The target is HPr, the phosphocarrier protein of the bacterial sugar phosphotransferase system, here from Clostridia. The binder is an antibody Fv, a VH and a VL. Residues are numbered sequentially along each chain shown, so the numbers do not follow an antibody scheme.

Target: MKTEKITLKNETGLHARPASEIVKIASKYQSTINLIVDGKTINAKSILNIMAAGIKSSTEIEIQCDGADEESAMKELLKAFENNFGE

Starting design: VH: EVQLVESGGGLVQPGGSLRLSCVASGFTLSNYQMNWVRQAPGKGLEWLSYIFLPFDFTYYADSVKGRFTISRDNAKNSMYLQMNSLRAEDTAVYYCVRQPYDVSSLRFFDGDDSWGQGTLVTVSS VL: DIVMTQSPLSLPVTPGEPASISCRSSQSFANVPIKFFDWYLQKPGQSPQLLIYLDNKRASGVPDRFSGSGSGTDFTLKISRVEAEDVGVYYCMQSYNPYTFGQGTRLEIK

Structure prediction before any mutation:
Amino acid sequence: MKTEKITLKNETGLHARPASEIVKIASKYQSTINLIVDGKTINAKSILNIMAAGIKSSTEIEIQCDGADEESAMKELLKAFENNFGE
Amino acid sequence: EVQLVESGGGLVQPGGSLRLSCVASGFTLSNYQMNWVRQAPGKGLEWLSYIFLPFDFTYYADSVKGRFTISRDNAKNSMYLQMNSLRAEDTAVYYCVRQPYDVSSLRFFDGDDSWGQGTLVTVSS
Amino acid sequence: DIVMTQSPLSLPVTPGEPASISCRSSQSFANVPIKFFDWYLQKPGQSPQLLIYLDNKRASGVPDRFSGSGSGTDFTLKISRVEAEDVGVYYCMQSYNPYTFGQGTRLEIK
């Protein structure tokens, strides 16, 4: 399992556009991918789960990738967070 | 008033194709996750596919993946299900369904869903 | 896929009596921010309609004799006093990903 912590930079939180980008990336991989926020587990392959979590700007997010392709999944996800989902 | 109307069902031979249509009124279809669900005669409900904004993100149940394609036409406020390589076990009433959550906004909506009346697909020789 | 297993599959009830339907998921949801469990009713000859969403919230127009609850793998729909209009097939559903329904529980008046 690969685990990394990041802080969400975008001012509006994980709204529809960032959420859809996370799901698009996560769905490419066979690994189980979760976002952990305040001890709650959010399925990163589910747009509804991400949107409903109401993750706001400046929130610390723990990304967990667990599977054969976990390293590649983590790298692409971290890059998306760093690039602020093209915003 | 929210309404969904399915059409395009009918009798088709195994291996054939059909295209189902779902026309929405009373809301903007592209603001919601939309689903196809089927019910075989005398059986329970089976989710098949959804489509979600903003990028036409689609997802399919394993039972139909590679054979069925969900799509939409925003100008017509309509959703479609293209069904190829049909089998006898695809015989069912097909429903289009609006997810009860408005995910285009930052708010959870008030728990109303909407189902069409269904369209019957019969796959038989 | 997450399997949803309902019990009972057939539920004959005397009018005015309570009813309870169980749904068990193959995956635990103890540590989720939102419980995406819904209950649907399909009355004879009709399309399904939402009764309960997000585990325990009643949909618009649903009487308060219907209630939902649950945690982990075990989810329950309760009807405090069954009426003739409650006849139909009840389905639980999880909407995490992918979406799956339970097998259905047919409620009938004795």

Every structure and every binding outcome on this page is computed; nothing has been measured.

The starting design sits across two helical stretches of HPr and the strand and loop beside them. From VH, Phe55 and Phe57 lie against the helix carrying Arg17, Ser20 and Val23, while Phe52 covers Ile47. Tyr101 and Phe108 reach Leu48 and Ala52. From VL, the backbone of Asn31 pairs with the backbone of target Thr41, Pro33 rests on Lys40 and Ile42, and Ile34, Phe36 and Tyr96 cover the Leu48, Asn49 and Ala52 region. Each variant below is compared with the baseline, the best design so far.

### Trial 1: VH F108Y + VL Y99F

F108Y + Y99F, placed in the baseline, favorably shifts predicted binding, and the pair becomes the new baseline. VH Phe108 sits on target Ala52; Tyr108 has no lasting contact. VL residue 99 only grazes Leu48 either way. Nearby, VH Tyr50 and Phe57 now reach Ile47. The direct contacts do not explain the gain, and the two mutations cannot be credited separately.

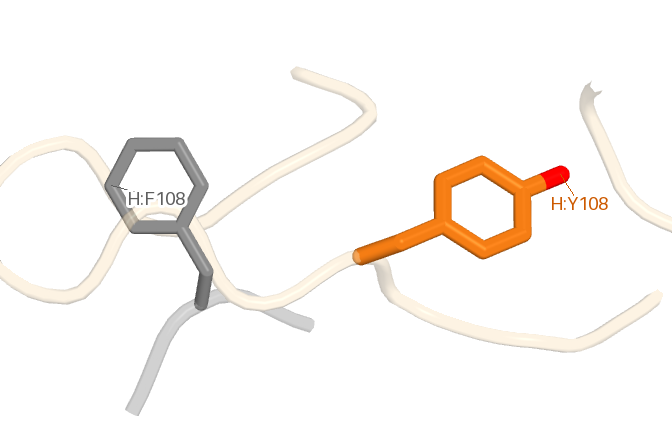
VH F108Y, with the old side chain in gray and the new one in orange; no target residue (blue) is close enough to be drawn. Each close-up shows one of several predicted models, with close polar atoms joined by dashes; the text goes by what most predictions agree on, which may be fewer bonds.

### Trial 2: VH L106P

Consider L106P, which tends to worsen predicted binding; the baseline stays. VH Leu106 rests on target Ala52, and Pro106 touches nothing steadily. The loss of a greasy contact with a small nonpolar residue may contribute, although VL Ile34 picks up Ala52 in the variant.

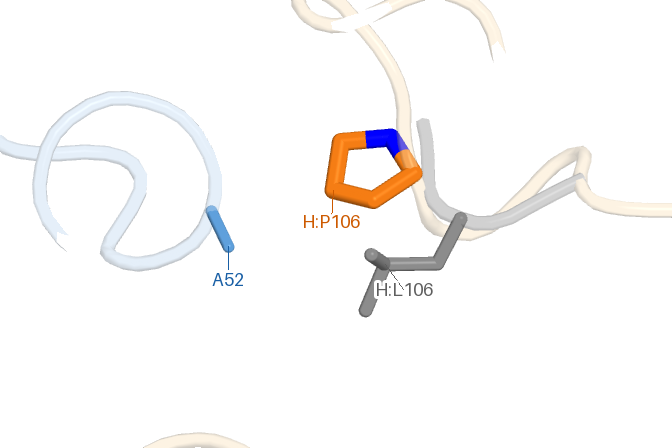
VH L106P beside target Ala52.

### Trial 3: VL Y96Q

The Y96Q variant is set against the baseline, and its predicted binding is indistinguishable, so the mutation is not carried forward. VL Tyr96 packs against target Asn43 and Asn49, and its side chain hydrogen-bonds to the backbone of Asn43. Gln96 gives these up but forms a hydrogen bond to Asn49, and the residue's backbone keeps its bond to Ser46. One polar contact probably makes up for the others in this asparagine-rich patch.

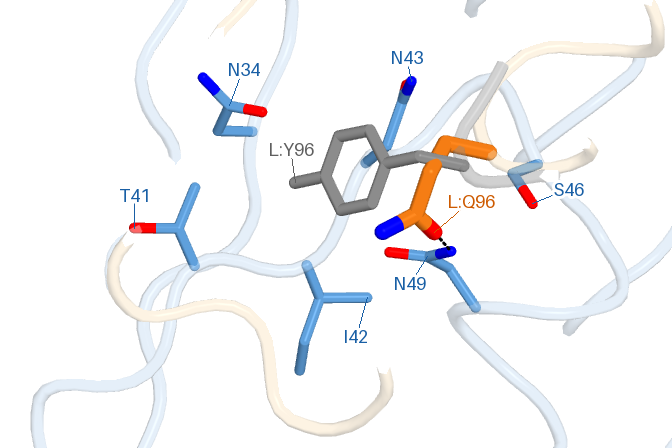
VL Y96Q among target Asn34, Thr41, Ile42, Asn43, Ser46 and Asn49.

### Trial 4: VH L106P + F109T

L106P + F109T vs. the baseline, in predicted binding: advantage to the baseline, which stays. VH Pro106 only brushes target Met51 and Ala52, where Leu106 covers Ala52. Residue 109 has no steady contact before or after. Val103 also loses Leu48, and Phe57 loses Ile47. Thinner nonpolar cover may be the reason, but the result belongs to the pair.

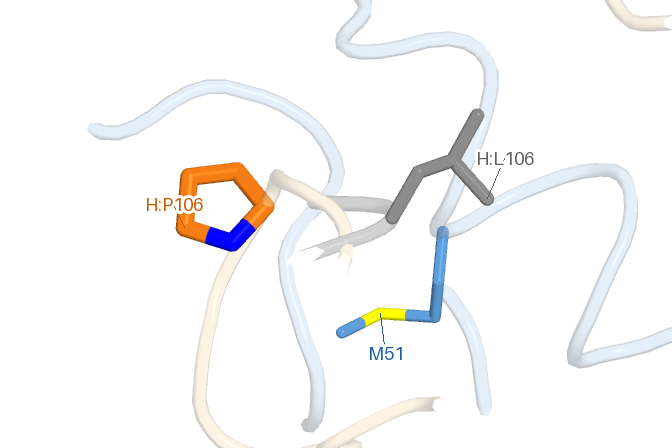
VH L106P near target Met51.

### Trial 5: VH V103E

The entry for V103E lists its predicted effect on binding as unfavorable, by a wide margin; the baseline stays. VH Val103 sits on target Leu48. The variant gets no reliable predicted placement, so its new contacts cannot be read. A likely reason is that glutamate puts a negative charge where a nonpolar side chain meets leucine.

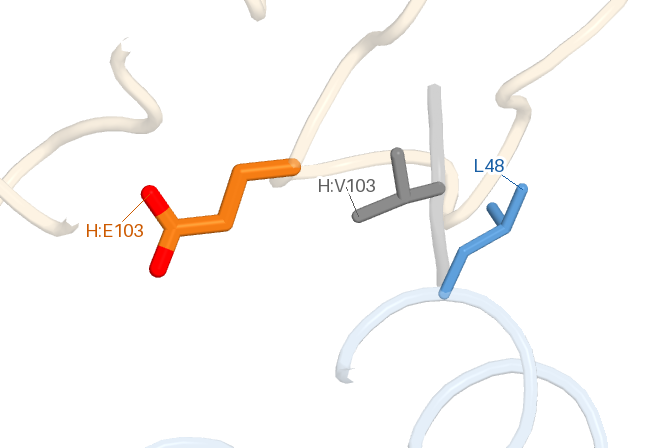
VH V103E beside target Leu48.

### Trial 6: VL N31F

N31F, placed in the baseline, unfavorably shifts predicted binding, and the shift is large; the baseline stays. VL Asn31 meets target Thr41 through a backbone-to-backbone hydrogen bond. The variant's placement is not reliable enough to show whether that bond survives. Phenylalanine is much bulkier and less polar than asparagine, which may not suit this spot.

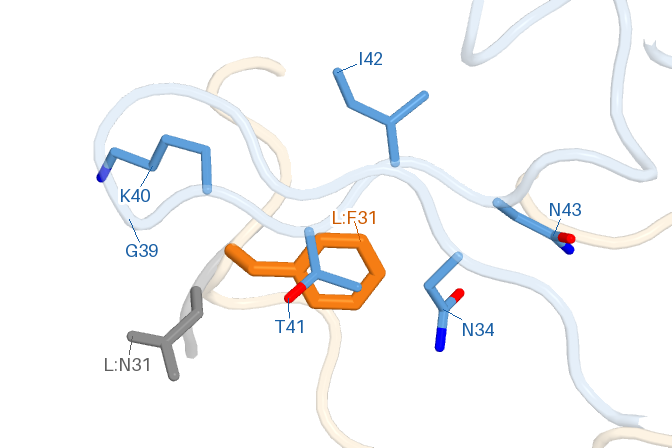
VL N31F near target Asn34, Gly39, Lys40, Thr41, Ile42 and Asn43.

### Trial 7: VH Y59I + S104K

Consider Y59I + S104K, which tends to leave predicted binding alone; the baseline is unchanged. VH Tyr59 only skims target Ser27 and Lys45, and Ile59 loses even that. Residue 104 lies against Met51 as serine and as lysine. Phe52 gains Ala16 while Pro54 loses it, and Leu106 leaves Ala52. The pair as a whole comes out even, which does not prove each mutation neutral.

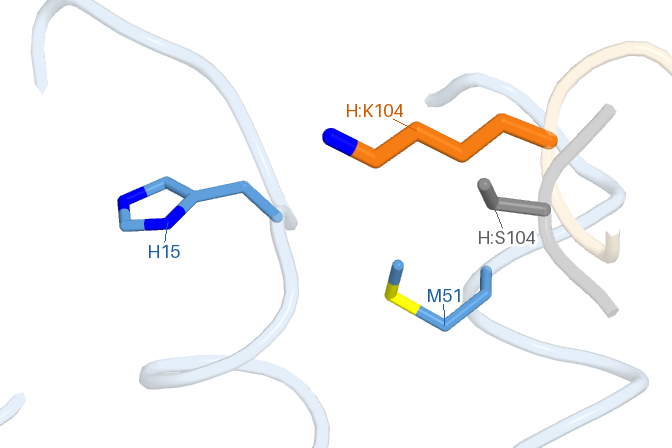
VH S104K beside target His15 and Met51.

### Trial 8: VH Y50F

The Y50F variant is set against the baseline, and its predicted binding is found to be inferior; the baseline stays. VH Tyr50 packs on target Ile47. Phenylalanine keeps the ring and drops only the hydroxyl, yet the variant has no trustworthy predicted placement. The known contact is nonpolar, so it does not explain why losing a hydroxyl should matter.

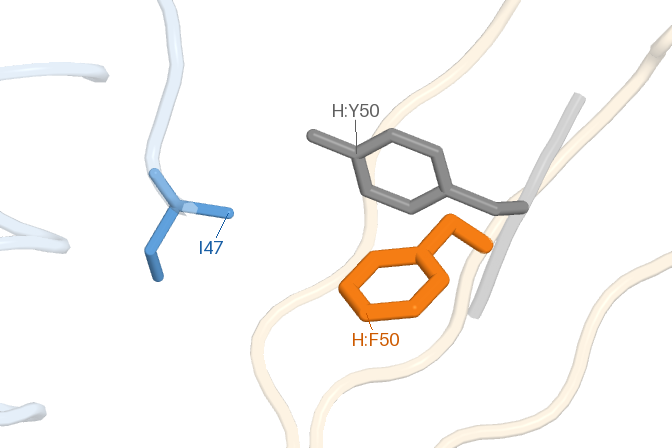
VH Y50F beside target Ile47.

### Trial 9: VH F57I

F57I vs. the baseline, in predicted binding: advantage to the variant, which becomes the new baseline. VH Phe57 spreads over target Ser20, Val23, Lys24 and Ile47; Ile57 keeps Ser20 and Lys24. Phe55 regains Ser20, while Pro54 loses Ala16. The contact count falls, so contacts alone do not explain the gain. A smaller nonpolar side chain may simply fit this helix face better.

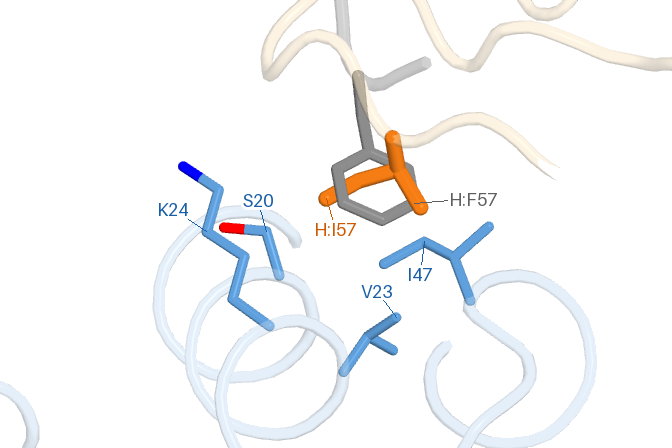
VH F57I against target Ser20, Val23, Lys24 and Ile47.

### Trial 10: VL P33A

The entry for P33A lists its predicted effect on binding as favorable, and the mutation joins the baseline. VL Pro33 rests on target Lys40 and Ile42. Ala33 keeps Ile42, lets go of Lys40, and adds a backbone-to-backbone hydrogen bond with Thr41. Alanine's backbone is less constrained than proline's, which may be what allows the new bond.

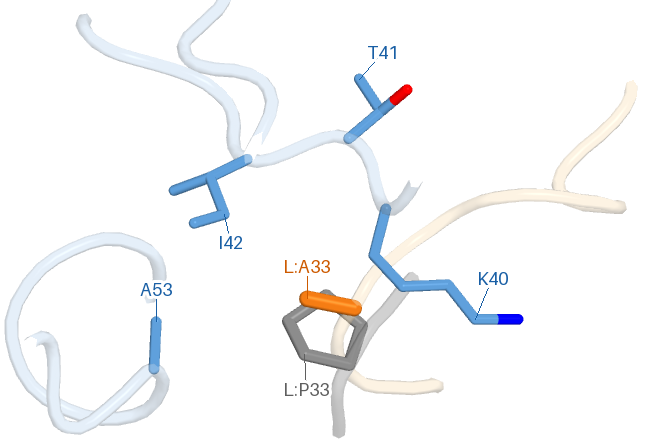
VL P33A near target Lys40, Thr41, Ile42 and Ala53.

### Trial 11: VL Y96R

Y96R, placed in the baseline, unfavorably shifts predicted binding; the baseline stays. VL Tyr96 packs on target Asn43 and Asn49, and its backbone hydrogen-bonds to both. Arg96 keeps only the backbone bond to Asn43. Unlike glutamine in trial 3, arginine makes no side-chain contact to replace the lost packing, which probably accounts for the difference.

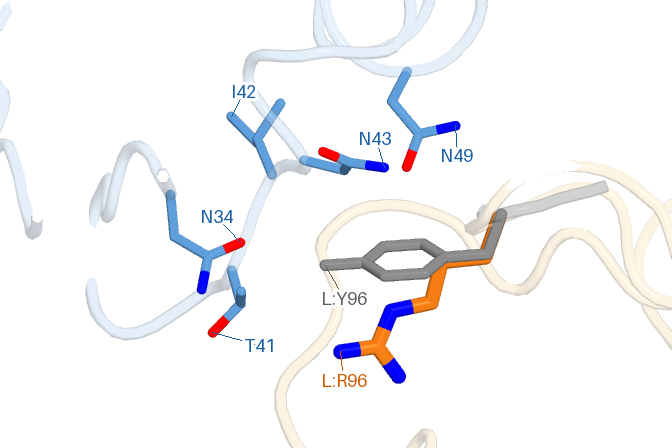
VL Y96R among target Asn34, Thr41, Ile42, Asn43 and Asn49.

### Trial 12: VL F36L

Consider F36L, which tends to leave predicted binding alone; the baseline is unchanged. VL Phe36 covers target Leu48, Asn49 and Ala52. Leu36 holds on to the first two and loses Ala52, while VH Tyr50 gains Ile47. The smaller nonpolar side chain seems to preserve enough of the contact.

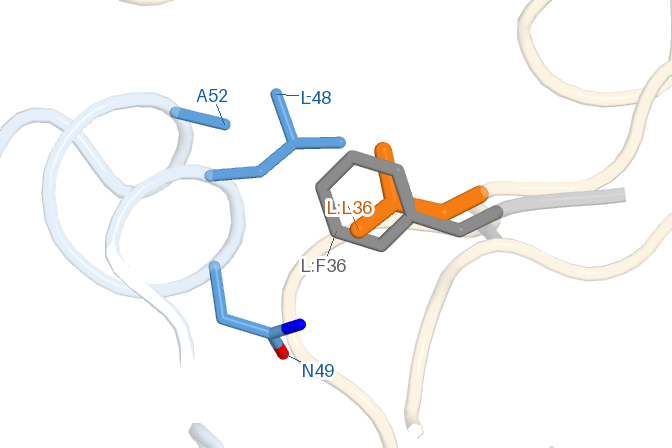
VL F36L beside target Leu48, Asn49 and Ala52.

### Trial 13: VH S104T

The S104T variant is set against the baseline, and its predicted binding is indistinguishable; the mutation is not kept. VH Ser104 lightly touches target Met51 and Ala52, and Thr104 lightly touches Met51. Both side chains are small and carry a hydroxyl, so a small effect at this marginal contact is unsurprising.

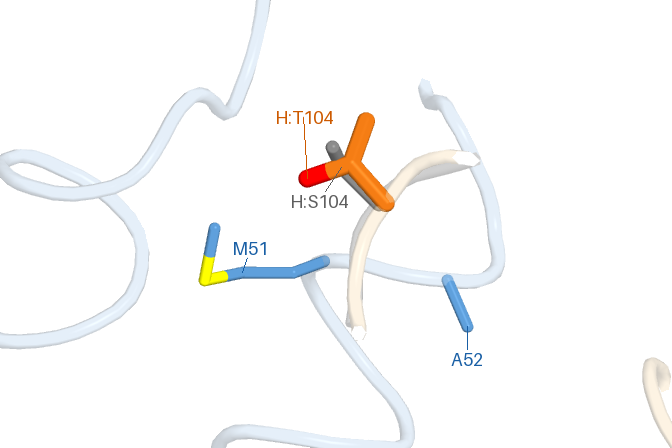
VH S104T near target Met51 and Ala52.

### Trial 14: VL S95F

S95F vs. the baseline, in predicted binding: a tie, and the baseline stays. VL Ser95 grazes target Leu48 and Asn49, whereas Phe95 packs properly on Leu48. The added nonpolar contact brings no predicted benefit, perhaps because other binder residues already cover Leu48.

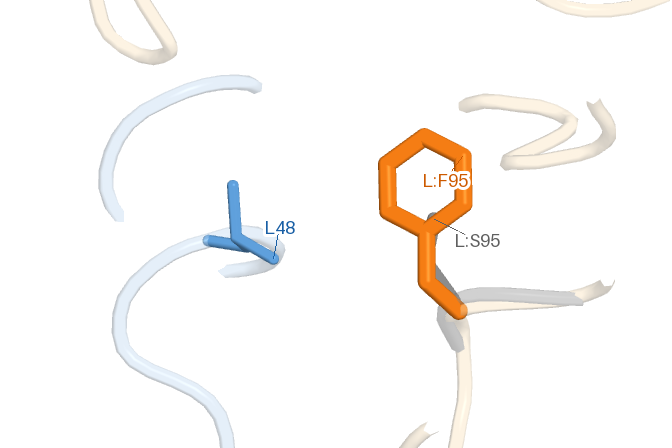
VL S95F beside target Leu48.

### Trial 15: VL A33V

The entry for A33V lists its predicted effect on binding as unfavorable; alanine stays in the baseline. VL Ala33 touches target Ile42 and pairs with Thr41 through the backbone. Val33 packs on Lys40, Ile42 and Ala53 but loses the hydrogen bond. More side-chain contact apparently does not make up for that bond.

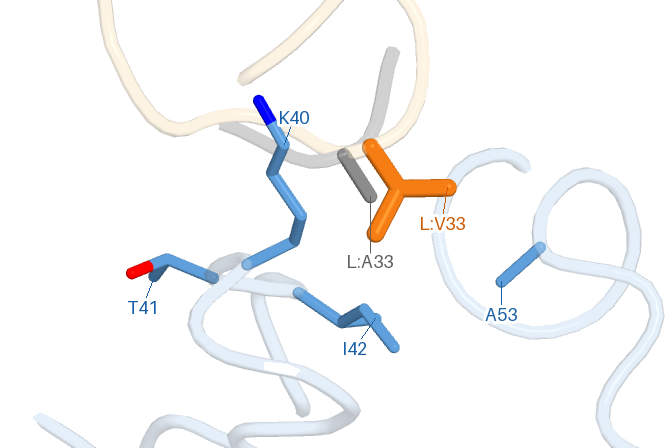
VL A33V near target Lys40, Thr41, Ile42 and Ala53.

### Trial 16: VH V103I

V103I, placed in the baseline, leaves predicted binding where it was; the mutation is not carried forward. VH Val103 and Ile103 both pack on target Leu48 and Met51. The variant loses a backbone-to-backbone hydrogen bond with Ala52, while Tyr50 gains Ile47 and Phe52 gains Ala16. These changes may offset one another.

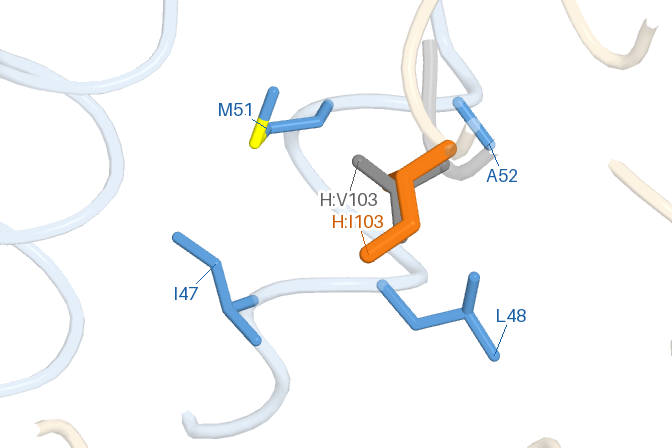
VH V103I near target Ile47, Leu48, Met51 and Ala52.

### Trial 17: VL F36S

Consider F36S, which tends to leave predicted binding alone; the baseline stays. VL Phe36 covers target Leu48, Asn49 and Ala52, and Ser36 barely reaches Asn49. Tyr96 swaps a backbone hydrogen bond to Asn49 for a bond to Asn34. Losing so much packing at no predicted cost suggests that neighboring residues carry this patch.

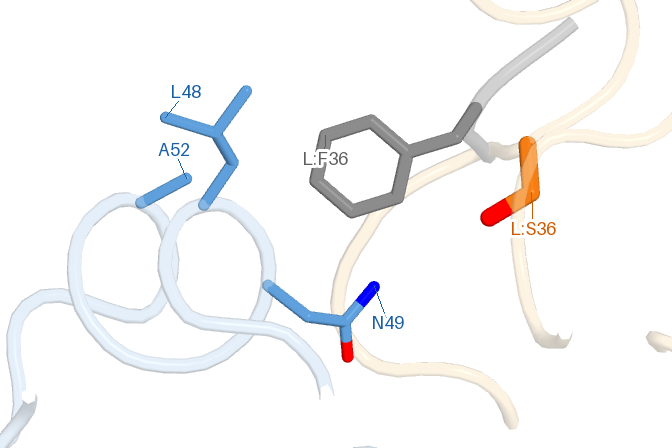
VL F36S beside target Leu48, Asn49 and Ala52.

### Trial 18: VH L106P

The L106P variant is set against the baseline, which now carries F57I and P33A, and its predicted binding is found to be superior; it becomes the new baseline. VH Leu106 packs on target Ala52, and Pro106 has no steady contact, much as in trial 2, where the same mutation does worse. The surrounding design evidently matters, but the contacts do not show how.

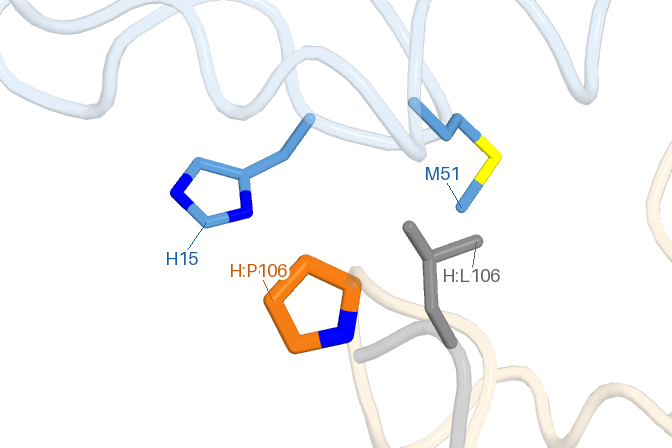
VH L106P near target His15 and Met51.

### The final design

The best design overall is the one from trial 18. It carries VH F57I, L106P and F108Y with VL P33A and Y99F, and its predicted binding is far better than the starting design's. Its interface is confidently modelled.

Final design: VH: EVQLVESGGGLVQPGGSLRLSCVASGFTLSNYQMNWVRQAPGKGLEWLSYIFLPFDITYYADSVKGRFTISRDNAKNSMYLQMNSLRAEDTAVYYCVRQPYDVSSPRYFDGDDSWGQGTLVTVSS VL: DIVMTQSPLSLPVTPGEPASISCRSSQSFANVAIKFFDWYLQKPGQSPQLLIYLDNKRASGVPDRFSGSGSGTDFTLKISRVEAEDVGVYYCMQSYNPFTFGQGTRLEIK

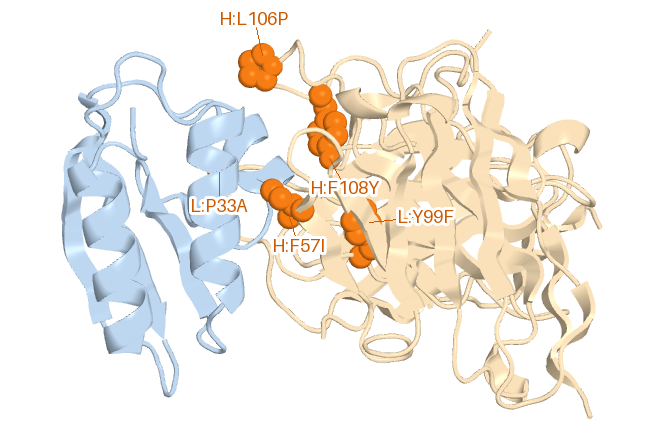
The whole final complex, with HPr in pale blue, the binder in pale orange, and the side chains that differ from the start as orange spheres.

### What this target wants from a binder

The predictions favor a nonpolar VH surface against HPr's helices. Phe52 covers Ile47, Leu48 and Met51, and Phe55 covers Ala16, Arg17 and Ser20; neither is varied here. At VH 57, isoleucine is preferred to phenylalanine. VH 103 should stay nonpolar: valine and isoleucine tie, while glutamate is much worse. VH Tyr50 is best left alone.

On the VL side, the backbone contact with Thr41 deserves protection. Asparagine at 31 is strongly preferred to phenylalanine, and alanine at 33 to proline or valine. VL 96 suits tyrosine or glutamine, which can engage the Asn43 and Asn49 patch, better than arginine.

VL 36 tolerates leucine and even serine, and VH 104 and VL 95 also look permissive, so they are weak places to seek gains. Proline at VH 106 depends on context, and the benefit of F108Y + Y99F belongs to the pair. Above all, more contacts do not reliably mean better predicted binding.